Side-chain swaps in a nanobody against an Acrobeloides nanus protein

The target is the NR LBD domain-containing protein of Acrobeloides nanus, possibly a single domain of it: MDQETFNKSQGLWIPFHHKQLNLLINPMKSLKLTEYELVYLIAQILWTLQDDEDYSEQTRLVAEEVSEQIASELHNYYLYQIGLTNYAHRLVNLTKLIESSKVVLNAKKDVFILARIFDLFECDLTKSELFDWKE

The starting nanobody, numbered sequentially along its chain, is: EVQLVESGGGLVQTGGSLRLSCTASGSDSNFDAMGWYRQVPGTQYELVAGITKRGLALYEDSVKGRFTISRDNAKNTLYLQMNSLKPEDTGMYYCAGYRLRTDRLSWGQGTQVTVSS

All structures and outcomes here are predicted by computation, and none has been measured in an experiment.

1. What does Gly50Phe do in the binder's CDR2, where glycine only grazes the target's Leu114? The variant is a better predicted binder and becomes the incumbent, the design to beat. Phe50 rests against the target's Ile117, and the ring probably fills hydrophobic space that glycine leaves empty. Elsewhere, binder Leu100 gains target Phe112, while binder Leu105 and Trp107 leave target Leu120 and Phe121, respectively.

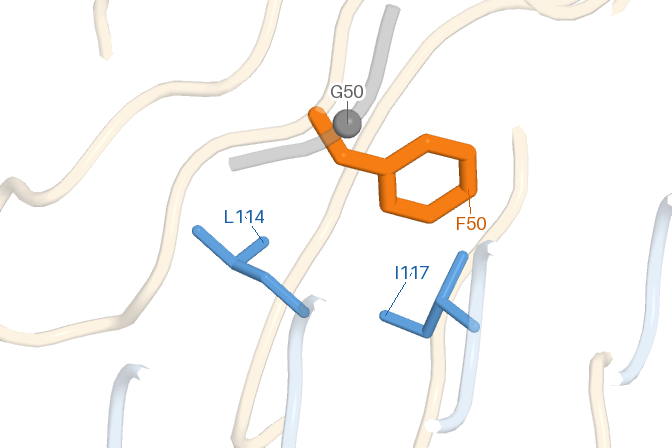
Gly50Phe beside target Leu114 and Ile117, with the old side chain in gray, the new one in orange and target residues in blue. Only one of the repeated predictions is pictured each time, with dashes for its possible hydrogen bonds; some don't hold up in repeat predictions, and the text doesn't count them.

2. How does Tyr98Arg fare in CDR3, where tyrosine lies against the target's Ile113, Arg116, Ile117 and Leu120? It is a predicted gain, and Arg98 joins Phe50 in the incumbent. Arginine keeps Ile113 and Ile117 but brings its positive charge near the target's Arg116, so its own contacts hardly explain the result. The benefit may come from a shift in pose, in which the binder's framework Leu47 leaves target Phe121 and settles on Ile117 and Phe118.

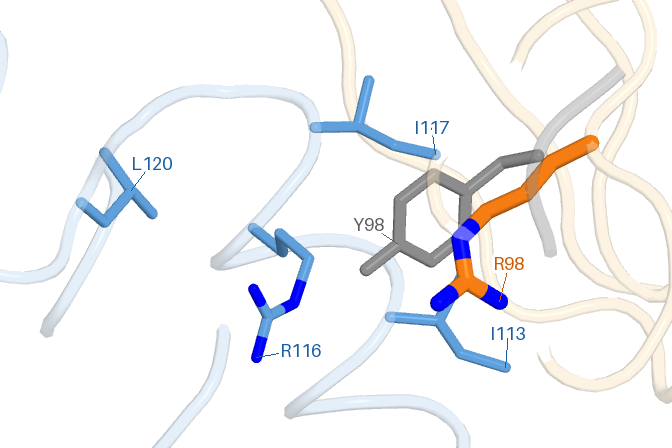
Tyr98Arg with target Ile113, Arg116, Ile117 and Leu120.

3. What follows from Leu58Val in CDR2, where leucine touches the target's Lys8 and Phe118? The variant is predicted to bind more weakly and is set aside. Valine keeps Phe118 and meets target Leu12 and Leu114, but it loses Lys8, and the salt bridge from binder Glu60 to that lysine disappears too. Leucine's longer reach may help hold Lys8 in place.

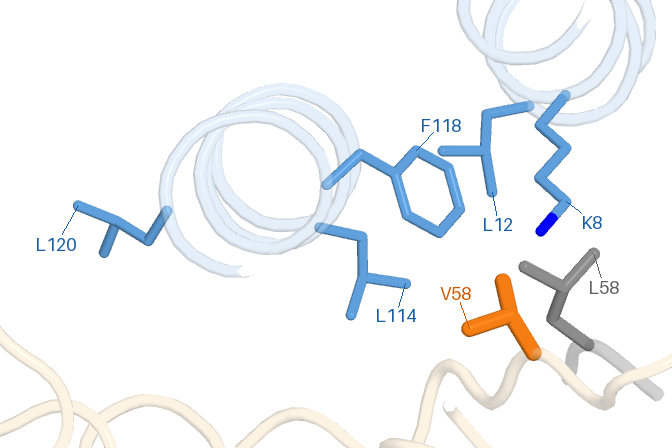
Leu58Val with target Lys8, Leu12, Leu114, Phe118 and Leu120.

4. What about Arg98His, given that the binder's arginine lies on target Ile113 and Ile117, close to the like charge of Arg116? The predicted loss is large, and arginine stays. Histidine touches Ile117 and Leu120 but not Ile113. The pose moves, taking binder Leu47 off Ile117 and Phe118 and breaking the Glu60 bridge to target Lys8. Any relief from charge repulsion seems to be outweighed by this rearrangement.

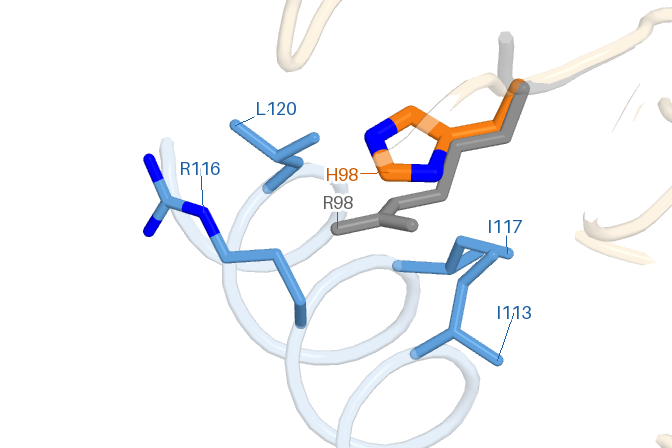
Arg98His with target Ile113, Arg116, Ile117 and Leu120, the old binder overlaid on the new pose.

5. How does Arg98Trp compare, with a broad ring replacing the arginine on target Ile113 and Ile117? It underperforms badly in silico and is dropped. Tryptophan keeps these isoleucines and leans on target Arg116, so lost local contact is no explanation. The likelier cost is the altered pose, which again parts binder Leu47 from Ile117 and binder Glu60 from Lys8.

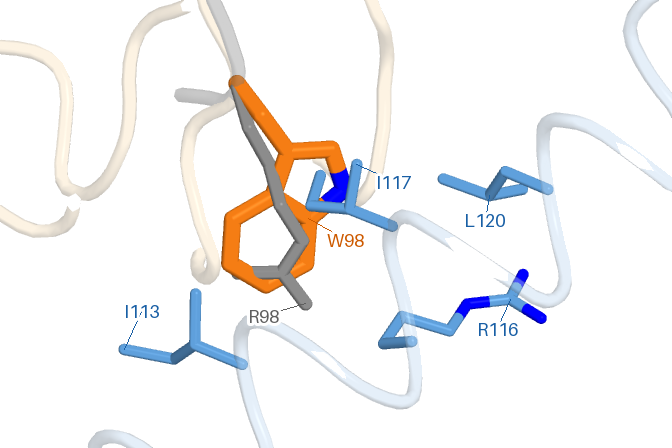
Arg98Trp with target Ile113, Arg116, Ile117 and Leu120, the old binder overlaid on the new pose.

6. Does Thr102Val matter, at a CDR3 position with no lasting contact with the target? The swap is predicted to be tolerated, with no real change, and the incumbent keeps threonine. Valine finds no regular partner either. Trading a hydroxyl for a methyl probably means little this far from the main contacts.

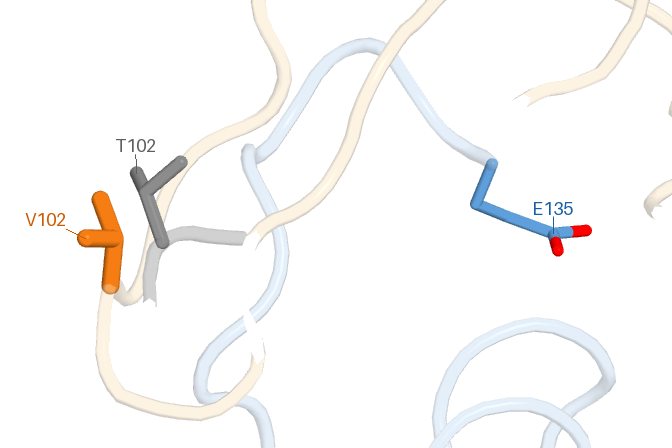
Thr102Val with target Glu135.

7. What happens with Arg98Leu, which offers an aliphatic side chain where arginine meets target Ile113 and Ile117? The result is a far poorer predicted binder, so it goes no further. Leucine retains only Ile117, and in the shifted pose binder Leu47 loses Ile117 and Phe118. Matching a hydrophobic surface with a hydrophobic residue appears insufficient if the rest of the binder sits differently.

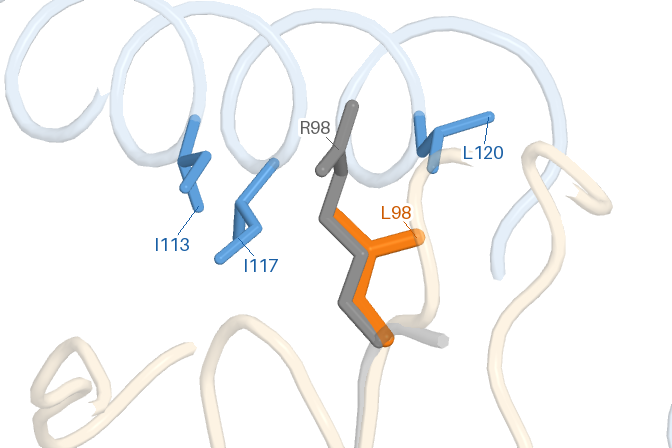
Arg98Leu with target Ile113, Ile117 and Leu120, the old binder overlaid on the new pose.

8. What comes of Asp103Glu, which lengthens a CDR3 acid that forms a salt bridge with the target's Arg116? Predicted binding is about the same, and aspartate remains. Glutamate merely brushes Arg116, and binder Asp32 comes near the like charge of target Asp52. Since the bridge goes without a clear penalty, it probably contributes little.

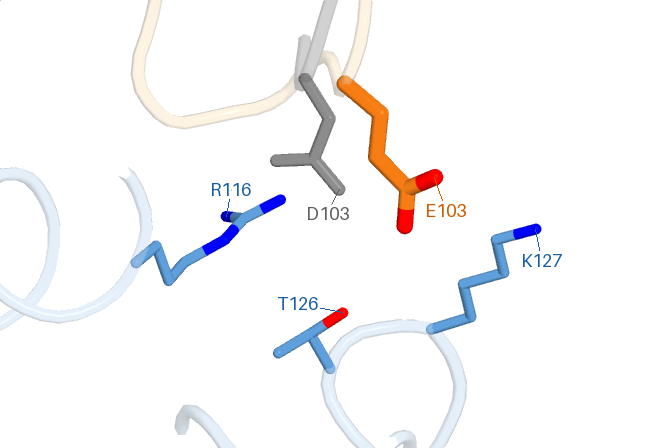
Asp103Glu with target Arg116, Thr126 and Lys127.

9. In this step, how does Leu58His affect the site where leucine spans target Lys8 and Phe118? It is predicted to be damaging, and leucine is kept. Histidine holds Phe118 but, like valine, loses Lys8. The pose also changes, and binder Leu47 comes off target Ile117. A flat, polar ring may fit this spot less well than leucine does.

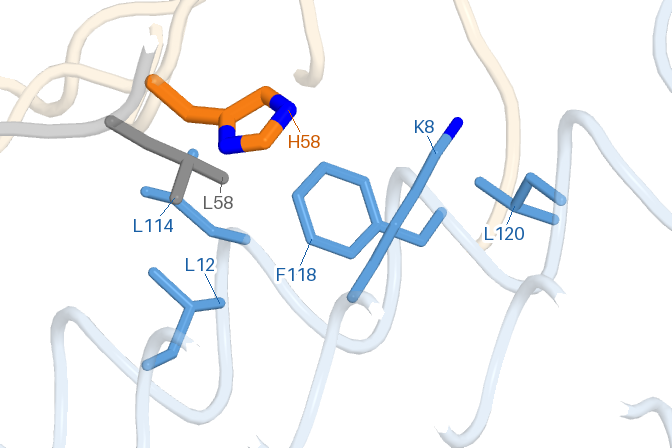
Leu58His with target Lys8, Leu12, Leu114, Phe118 and Leu120.

10. What should we expect from Asp32Ile in CDR1, where aspartate sits against the target's hydrophobic Ile113? The variant underperforms in silico and is not adopted. Isoleucine touches the same residue and looks like the more natural partner, so the local contact does not account for the outcome. A shift in pose may, since binder Leu47 loses target Ile117 while binder Tyr37 and Tyr45 move onto target Phe121.

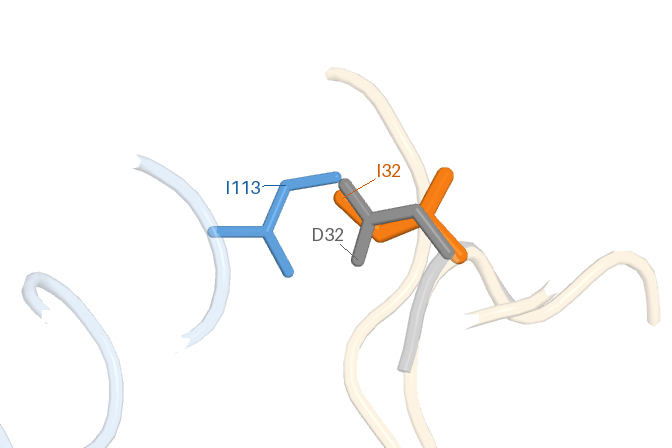
Asp32Ile with target Ile113, the old binder overlaid on the new pose.

11. What is the effect of Leu58Gly, which removes the side chain touching target Lys8 and Phe118? It is a severe predicted loss, and the incumbent stands. The variant cannot be placed reliably on the target, so its contacts are unknown. Together with valine and histidine, it suggests that leucine's bulk and shape help seat the binder, though glycine might also loosen the backbone.

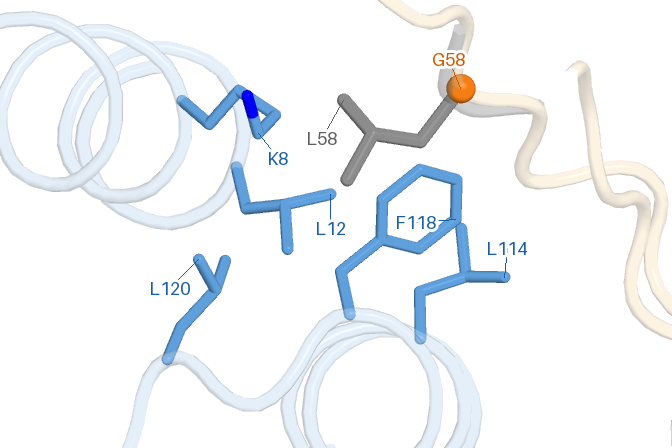
Leu58Gly with target Lys8, Leu12, Leu114, Phe118 and Leu120, the variant overlaid on the earlier design's pose.

12. How does Leu56Trp play out in CDR2, where leucine nestles among the target's Leu12, Asp110, Val111 and Leu114? It is a poorer predicted binder and is left behind. Tryptophan keeps Asp110 and Val111 and reaches target Pro15, Phe16 and Ala107, but gives up Leu12 and Leu114. The ring is probably too large for leucine's niche, and its new neighbours do not seem to compensate.

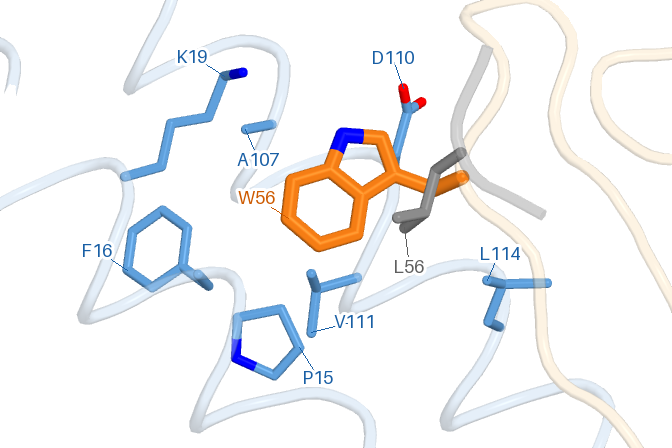
Leu56Trp with target Pro15, Phe16, Lys19, Ala107, Asp110, Val111 and Leu114.

13. What does Arg101Gly change, given that this CDR3 arginine forms a salt bridge with Glu53 in a target loop? The swap is predicted to be roughly neutral, and the incumbent retains arginine. Glycine makes no persistent contact. The bridge may be exposed enough that water satisfies the charges almost as well as they satisfy each other.

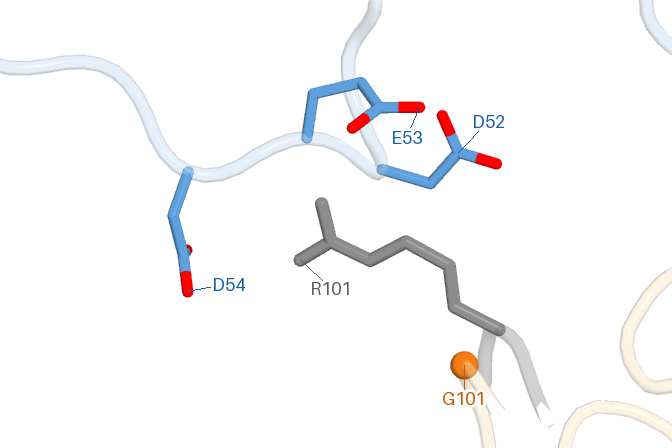
Arg101Gly with target Asp52, Glu53 and Asp54.

14. And what of Arg54Leu in CDR2, where arginine forms salt bridges with target Asp52 and Asp110 and a hydrogen bond with Asn106, near the like charge of Lys109? The variant is predicted to bind much more weakly and is discarded. Leucine still rests on Asn106 and Asp110, but the salt bridges and hydrogen bond are gone. This polar network probably anchors the binder, and is worth far more than escaping Lys109.

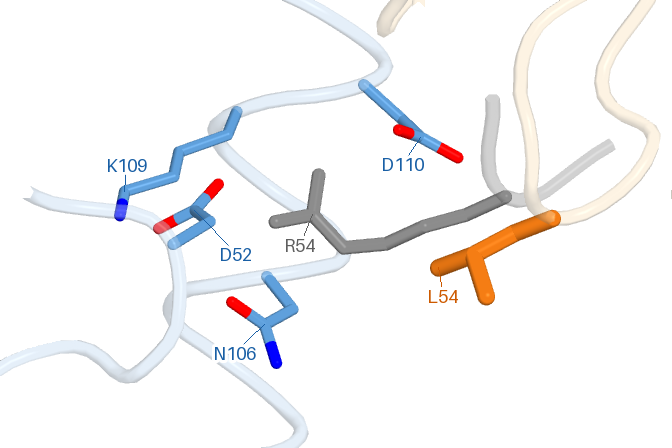
Arg54Leu with target Asp52, Asn106, Lys109 and Asp110.

15. With Arg98 now present, what does Phe50Gly do by taking the ring off target Ile117? It is predicted to be highly damaging, so phenylalanine stays. Glycine again only skims target Leu114, the pose moves, and binder Arg98 loses Ile117 as well. The ring thus appears to supply its own contact and also to support that of Arg98.

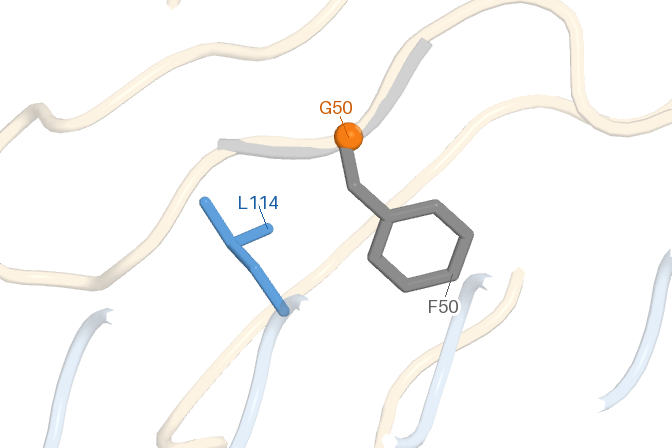
Phe50Gly with target Leu114, the old binder overlaid on the new pose.

16. Where does Arg98Ile lead, with a branched side chain replacing the arginine on target Ile113 and Ile117? It brings a large predicted loss, and the incumbent is unchanged. Isoleucine keeps these partners, yet the pose shifts and binder Leu47 leaves Ile117. Of the residues tried at position 98, only arginine comes with that Leu47 contact, which suggests that its long, flexible side chain permits a better overall fit.

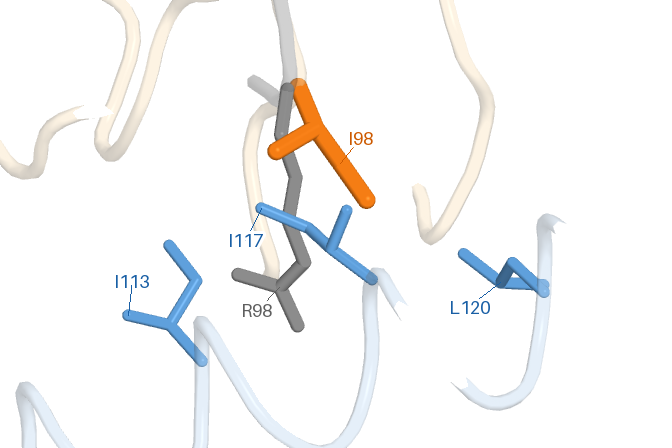
Arg98Ile with target Ile113, Ile117 and Leu120, the old binder overlaid on the new pose.

The best design overall carries Gly50Phe/Tyr98Arg and outperforms the starting nanobody in silico, although its interface is modelled with only moderate confidence. Its sequence is: EVQLVESGGGLVQTGGSLRLSCTASGSDSNFDAMGWYRQVPGTQYELVAFITKRGLALYEDSVKGRFTISRDNAKNTLYLQMNSLKPEDTGMYYCAGRRLRTDRLSWGQGTQVTVSS

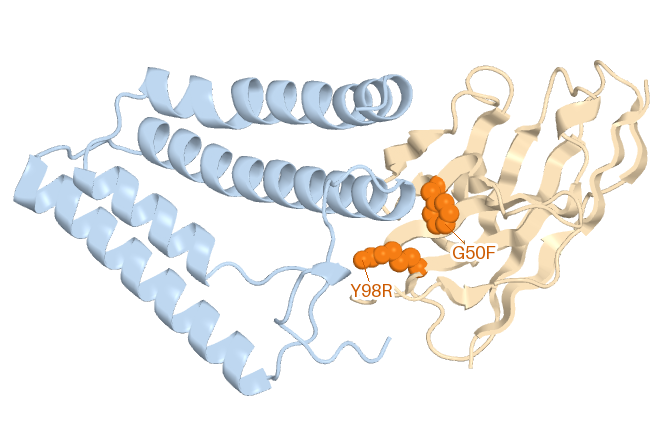
The whole final complex, with the target in pale blue, the binder in pale orange and the side chains that differ from the start as orange spheres.

What, then, does this target want from a binder? The predictions favor covering its helical hydrophobic patch of Ile113, Leu114, Ile117 and Phe118 while pairing with the acids Asp52 and Asp110. On the binder, that means a ring such as phenylalanine at 50 against Ile117, and medium-sized leucines at 56, by Leu12 and Leu114, and at 58, by Lys8 and Phe118. It also means arginine at 54 for the acids and Asn106, and arginine at 98 across Ile113 and Ile117, despite nearby Arg116. Binder Leu47 on Ile117 accompanies the favored pose, though no swap tests it directly. Binder positions 101, 102 and 103 tolerate the swaps tried.

The predictions argue against glycine at binder position 50, a smaller or polar residue at 58, tryptophan at 56 and removing the charge at 54. They also disfavor rings or branched hydrophobic residues at 98 and isoleucine at 32, all of which look reasonable locally but come with a different pose.